The target was an ACT domain-containing protein from an unclassified Mesosutterella, and the sequence used may represent one domain of it.

Target sequence: MEAAFKEAGLALQACPYLFAVAKIADPSGIDWSVPWTFVSSTPGELSIVCQEKALPASARPVSYGWKMIRVIGKMPFDAVGVMASLSGALAREGIPLLAFSSYDTDFLFVKSVHCSRALEALEKGGCRVRR

The site comprised target strand residues Trp36 to Ser41, Leu46, Phe100, Ser101 and Phe107, with surrounding loops bearing Pro27, Trp32, Pro43, Phe77, Ser102 and Tyr103. The starting design, a 71-residue minibinder, paired its first strand with the target's Trp36 to Ser41 strand.

Starting binder: MPILTIIKGEDGYPRVVFIEDDDDDDKKFTRMYPYVLKSLEELKKVLKLSPDEALEYLKKSKGRFFKRVFS

In silico complex, binder last:
């Protein structure tokens, strides 16, 4: 386990919802009233990560069964290496992930079958897991 | 063209993040421009723009700042 999490005391929480990852044709069908919706726009692709119950009807292809782990609290805007350290810990366990960063904090998505192992790896690295 | 990510959580304002690589010939770092929007109405406006246009709009209205991200 790398020492990168020692600065830490990072608190993490697994969100209780199941998420889907999908491509969508356009943003018009997105239900922004359901919390925890992530939309990414790249050349030639619009994708969404959202609670399974909020998946737009146009979503295709879809990958179901994801869990969100979020960093609790605010990180300094100029913090360096936090996401790299979290991602690295999961990569060393062979756990595929999606990662998003926002103004205040970071989010990781892992398949639900890996979620307990992911949390254990992060805990061993020095993070605190909240329920 | 920057990659645009929109995040709408439980508590408050939508967040948008633009990620673009340095314009250099090699990728020395990636810039992350994070913004907090004041309403879903502003989010709908951002979604009607291309990512380049949206980033320029937000730089003008909210400021030009970014985090360095290692690629």
């Amino acid at each position: 386990m790398e020492a990168a999490f020692k600065e830490a005391g990072l608190a993490l929480q697994a969100c209780p919802y199941l998420f889907a990852v999908a491509k969508i044709a356009d943003p018009s069908g997105i239900d922004w009233s359901v919390p925890w919706t992530f939309v990414s726009s790249t050349p030639g692709e619009l994708s969404i990560v959202c609670q399974e119950k909020a998946l737009p009807a146009s979503a295709r292809p879809v990958s179901y069964g994801w869990k969100m782990i979020r960093v609790i609290g605010k990180m300094p805007f100029d913090a360096v290496g936090v996401m790299a350290s979290l991602s690295g810990a999961l990569a060393r366990e062979g756990i595929p992930l999606l990662a998003f960063s926002s103004y205040d904090t970071d989010f990781l998505f892992v398949k639900s079958v890996h979620c307990s192992r992911a949390l254990e790896a992060l805990e061993k690295g020095g993070c605190r897991v909240r329920r | 063209m920057p990659i645009l990510t929109i995040i709408k959580g439980e508590d408050g304002y939508p967040r948008v993040v633009f990620i673009e690589d340095d314009d250099d010939d090699d990728k020395k770092f990636t810039r992350m421009y994070p913004y907090v929007l004041k309403s879903l109405e502003e989010l709908k406006k951002v979604l009607k723009l291309s990512p380049d246009e949206a980033l320029e709009y937000l730089k003008k209205s909210k400021g030009r700042f970014f985090k360095r991200v290692f690629s």

All structures and binding effects described here were computed, and would need confirming by experiment.

## Mutant 1: position 66

The first mutant had tyrosine in place of Phe66, a binder loop residue that only grazed target Phe77. Compared with the starting design, it showed a large loss of predicted affinity. No reliable binding pose emerged, so the effect of the added hydroxyl could not be traced.

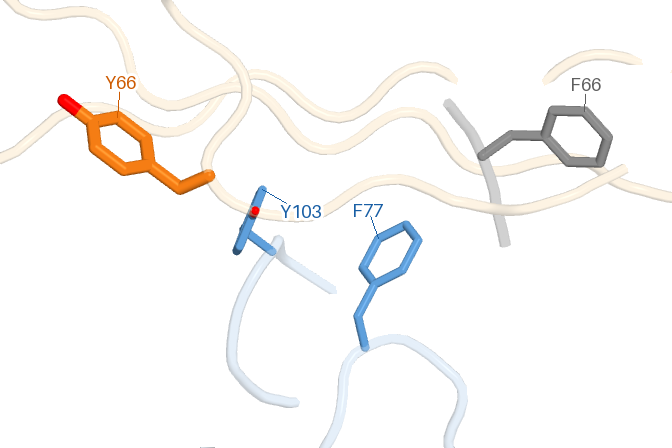
Tyrosine (orange) in place of Phe66 (gray), overlaid on the earlier pose, with target Phe77 and Tyr103 (blue). These views use one predicted model apiece and draw its polar contacts as dashes; only those that persist from model to model count as bonds in the text.

## Mutant 2: positions 66 and 68

Arginine in place of Phe66, near target Phe77, was combined with lysine in place of Arg68, a fourth-strand residue without a stable target contact. Predicted affinity went down, and the starting design was retained. The complex could not be modelled confidently, and neither change could be singled out.

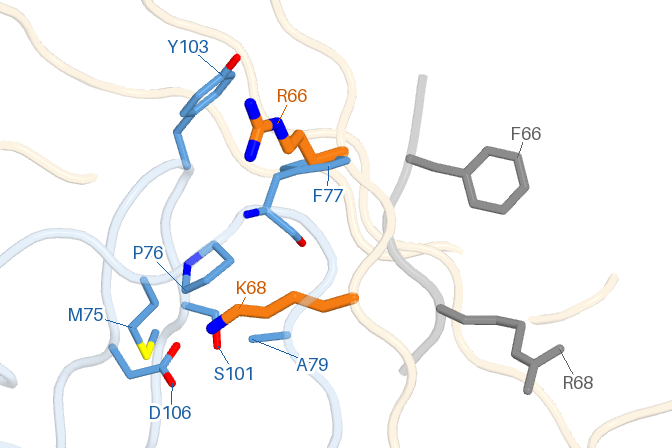
Arginine in place of Phe66 and lysine in place of Arg68, overlaid on the earlier pose near target Phe77 and Tyr103.

## Mutant 3: position 43

Valine was introduced in place of Leu43, which rested against target Trp32 from the binder's first helix. This improved predicted binding, and the mutant became the best design so far. Val43 still met Trp32, while binder Gly9 gained a backbone hydrogen bond with target Trp36. Binder Leu47 and Pro51 reached target Val39 and Thr42, respectively, although binder Ile6 stopped packing against Val39. The shorter hydrophobic side chain may have let the binder settle closer.

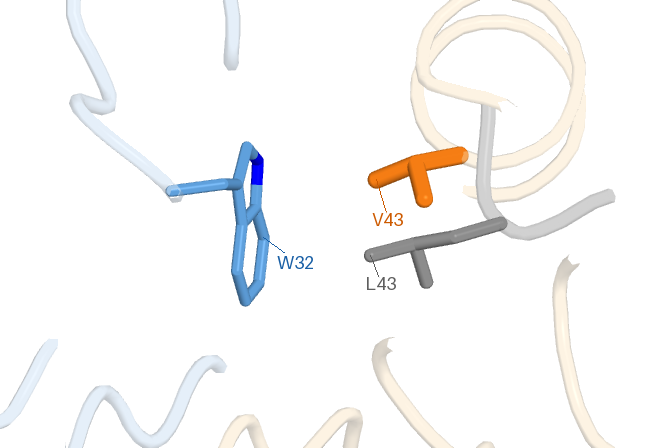
Valine in place of Leu43, beside target Trp32.

## Mutant 4: position 66

The Val43 design received arginine in place of Phe66, which now had no persistent target contact. The resulting binder was predicted to grip less firmly and was set aside. Arg66 also lacked a steady partner, so the contacts did not explain the loss.

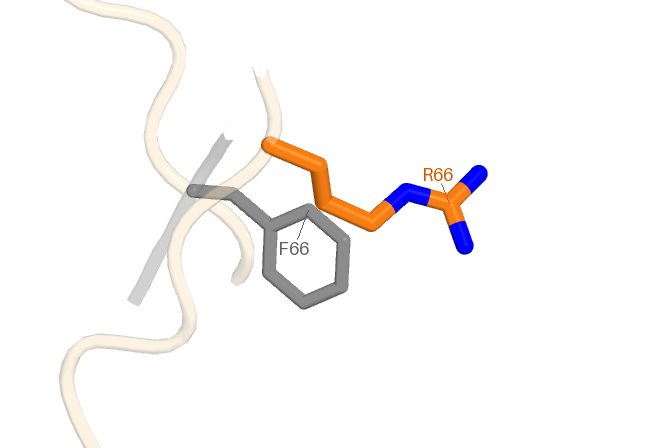
Arginine in place of Phe66, with no target residue close enough to draw.

## Mutant 5: position 6

This mutant had leucine in place of Ile6, a first-strand residue that touched target Trp32 and shared a backbone hydrogen bond with target Val39. The change was expected to weaken binding greatly, and no dependable pose was found. Isoleucine branches at its beta carbon and favors strand geometry, so leucine may have supported the pairing less well.

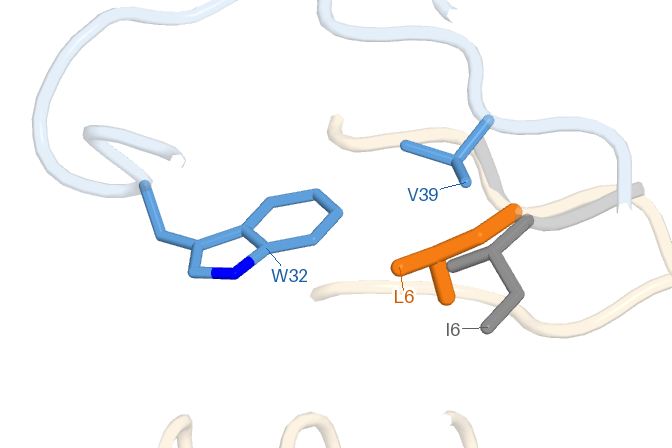
Leucine in place of Ile6, with target Trp32 and Val39.

## Mutant 6: positions 34 and 51

Valine in place of Pro34 accompanied threonine in place of Pro51. Pro34, in the third strand, had contacted target Tyr103, and Pro51, in the second helix, target Ser41, Thr42 and Pro43. In predicted binding, the mutant fell far short of the best design so far.

Val34 still met Tyr103, but Thr51 only brushed Ser41 and Thr42. Binder Val17, Leu47 and Lys67 also lost their packing against target Ser102, Val39 and Tyr103, respectively. Removing two rigid prolines may have loosened the fit, although their effects were not separated.

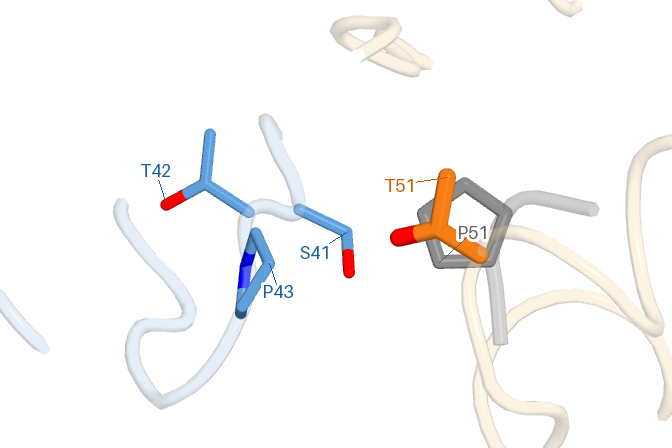
Threonine in place of Pro51, with target Ser41, Thr42 and Pro43.

## Mutant 7: position 32

Arginine was tested in place of Met32, a third-strand residue lying against target Ser101 and Ser102. Relative to the best design so far, the mutant lost predicted affinity. Arg32 lay against target Tyr103 instead, while binder Pro34 and Lys67 lost their packing there. The long, charged side chain may have displaced them.

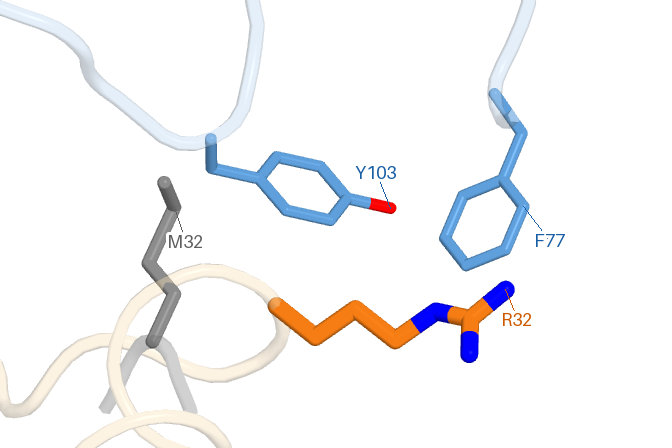
Arginine in place of Met32, with the earlier binder overlaid on the new pose beside target Phe77 and Tyr103.

## Mutant 8: positions 10 and 51

Tyrosine in place of Glu10, a loop residue touching target Trp36, was paired with methionine in place of Pro51, which met target Ser41 to Pro43. Computed affinity fell sharply. Either bulkier residue might have disturbed the fit, but without a trustworthy pose the cause remained open.

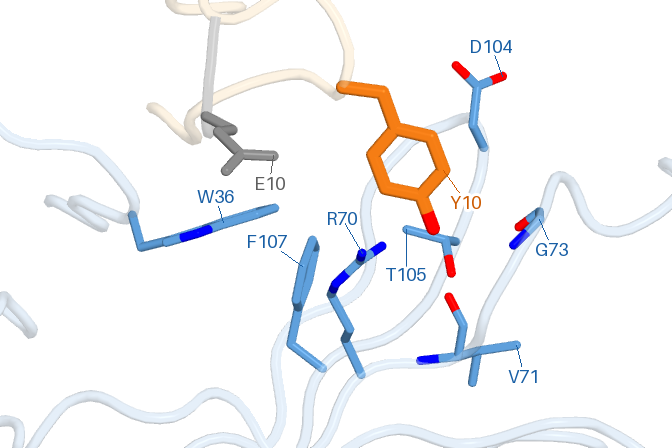
Tyrosine in place of Glu10, overlaid on the earlier pose near target Trp36, Arg70 and Phe107.

## Mutant 9: position 10

Serine in place of Glu10 altered only the loop residue beside target Trp36. It reduced predicted binding substantially. Ser10 still touched Trp36, and binder Met32 gained contact with target Tyr103, so the contacts offered no clear explanation. Glutamate's length or charge may have mattered.

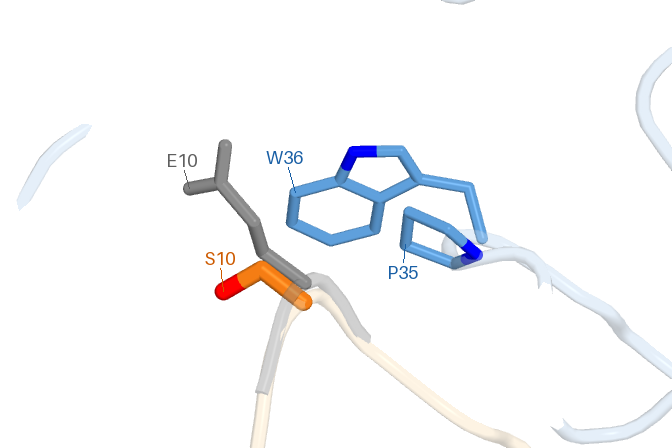
Serine in place of Glu10, with target Pro35 and Trp36.

## Mutant 10: position 17

Leucine was introduced in place of Val17, which contacted target Ser102 from the second strand. The modelled grip was less firm than that of the best design so far. Leu17 kept the same contact, leaving the loss unexplained, though leucine's extra bulk or lower strand preference may have contributed.

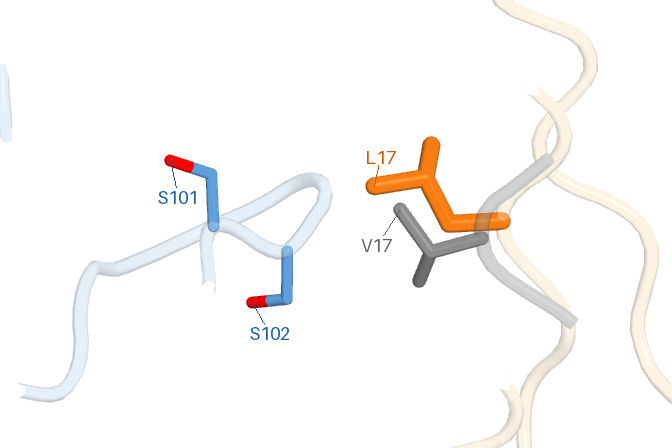
Leucine in place of Val17, with target Ser101 and Ser102.

## Mutant 11: positions 10 and 67

Aspartate in place of Glu10, beside target Trp36, accompanied threonine in place of Lys67, a fourth-strand residue resting on target Phe77 and Tyr103. The pair was expected to weaken binding greatly, and the Val43 design was retained. No reliable pose emerged. Both changes shortened side chains that had reached aromatic residues, but neither was tested alone.

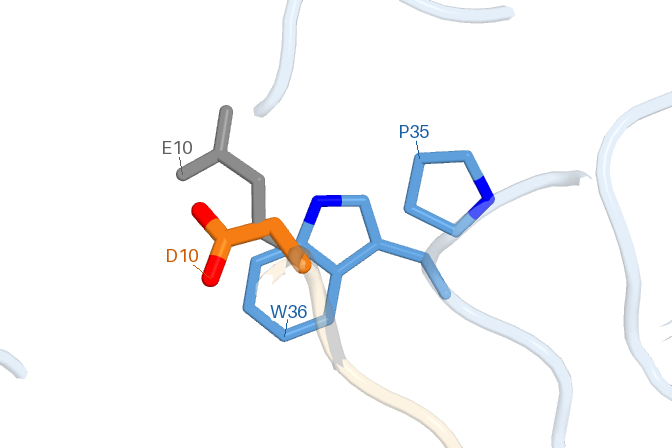
Aspartate in place of Glu10, with target Pro35 and Trp36.

## Mutant 12: positions 5 and 34

This mutant carried serine in place of Thr5, a first-strand residue against target Phe100, and serine in place of Pro34, against target Tyr103. It outperformed the best design so far in predicted binding, and both changes were carried forward with Val43.

Ser5 only skimmed target Val39, Ser40 and Phe100, while Ser34 kept the Tyr103 contact. Binder Ile7 gained target Ser102 and binder Met32 gained Tyr103, whereas binder Val17 and Pro51 lost target Ser102 and Thr42, respectively. Serine restores the backbone NH that proline lacks and may have relaxed the third strand, but this mutant alone could not apportion credit.

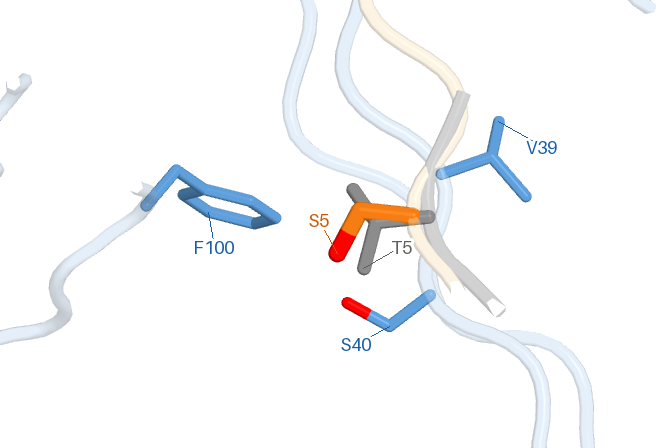
Serine in place of Thr5, with target Val39, Ser40 and Phe100.

## Mutant 13: positions 14 and 66

Phenylalanine in place of Pro14, a loop residue on target Trp32, was combined with arginine in place of Phe66, which had no steady target partner. Predicted affinity was about unchanged, and neither change was kept.

Phe14 still met Trp32, and Arg66 contacted target Tyr103 and formed a salt bridge with target Asp104. The binder's first strand gained contacts, but its Met32 and Leu47 lost some packing and its Lys67 lost a hydrogen bond to the Tyr103 backbone. Gains and losses may have cancelled.

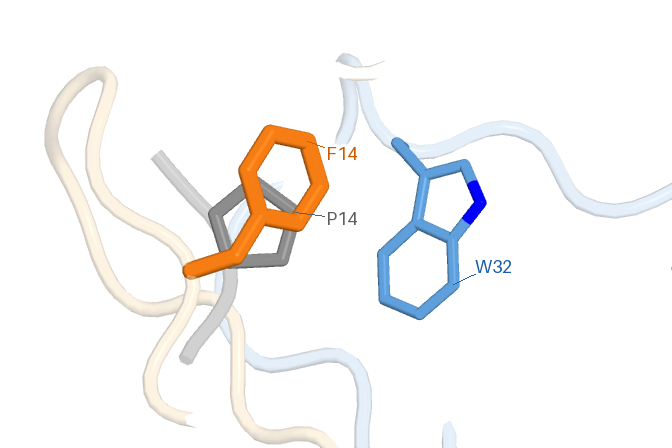
Phenylalanine in place of Pro14, beside target Trp32.

## Mutant 14: position 66

Arginine in place of Phe66, still without a stable target contact, was next tested alone on the best design so far. Computed affinity dropped steeply. Arg66 lay against target Tyr103, while binder Met32 and Lys67 lost their contacts there, including the hydrogen bond. Since arginine had also been unfavorable without touching the target, phenylalanine may have helped shape the binder's own loop. The result further suggested that Phe14 had compensated in the preceding mutant.

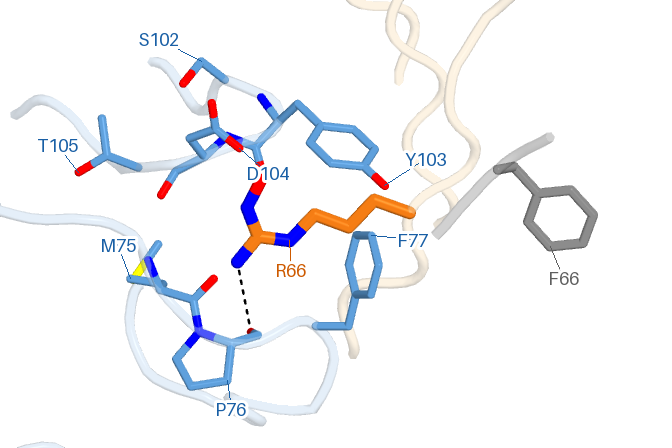
Arginine in place of Phe66, with the earlier binder overlaid on the new pose near target Phe77, Tyr103 and Asp104.

## Mutant 15: position 48

Asparagine was introduced in place of Lys48, a first-helix residue with no consistent target contact. It did essentially nothing to predicted binding and was not retained. Asn48 only grazed target Pro27, suggesting a peripheral position that accepted either polar residue.

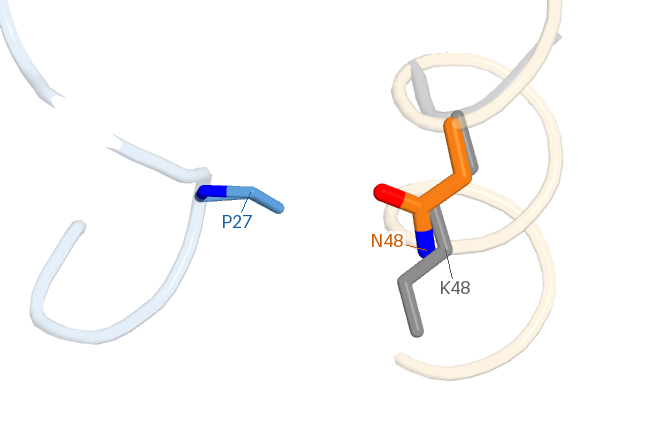
Asparagine in place of Lys48, near target Pro27.

## Mutant 16: position 34

Proline in place of Ser34 restored the starting residue beside target Tyr103 while keeping binder Ser5. This binder was predicted to grip far less firmly than the best design so far. Pro34 still touched Tyr103, but binder Met32 no longer did. Ser34 therefore mattered, at least alongside Ser5, perhaps by letting the strand bring Met32 into position.

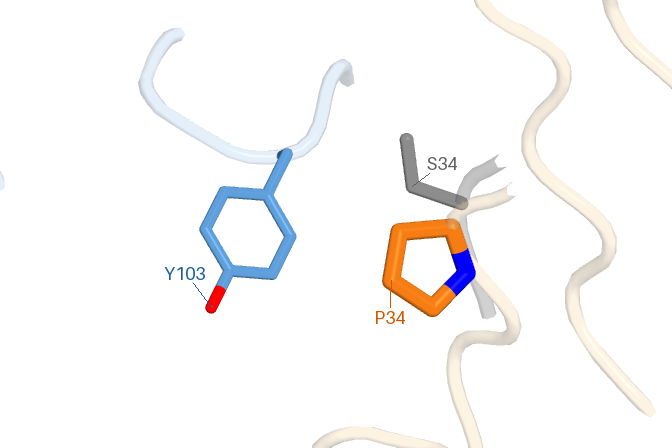
Proline in place of Ser34, beside target Tyr103.

## The resulting design and the target's preferences

The best design overall was mutant 12, with serine in place of Thr5, serine in place of Pro34 and valine in place of Leu43. Its interface was modelled confidently, and its predicted binding was far better than that of the starting design.

Final binder: MPILSIIKGEDGYPRVVFIEDDDDDDKKFTRMYSYVLKSLEEVKKVLKLSPDEALEYLKKSKGRFFKRVFS

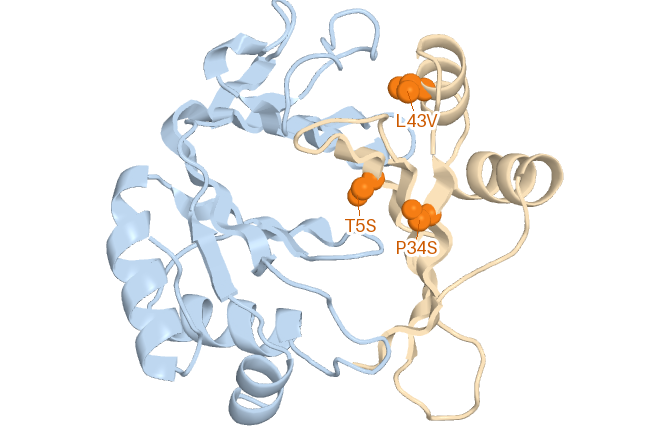
The final complex, with the target pale blue, the binder pale orange and side chains that differ from the start as orange spheres.

The predictions favored a binder whose Leu4, Ile6, Lys8 and Gly9 formed backbone hydrogen bonds along the target's Trp36 to Ser41 strand. Binder Ile6, Lys8, Pro14 and Val43 surrounded target Trp32, and binder Leu47 covered target Pro27, Val39 and Leu46. Beta-branched hydrophobic residues were preferred to leucine at binder positions 6, 17 and 43. Around target Tyr103, the favored binder residues were a flexible, uncharged Met32, a small Ser34 and a long Lys67, although the lysine was never changed alone.

The predictions also favored keeping binder Glu10 beside target Trp36, binder Phe66 despite its scant contact and, less certainly, binder Pro51 against target Pro43. They argued against arginine at binder position 32, proline at 34, serine at 10, and tyrosine or arginine as a lone change at 66.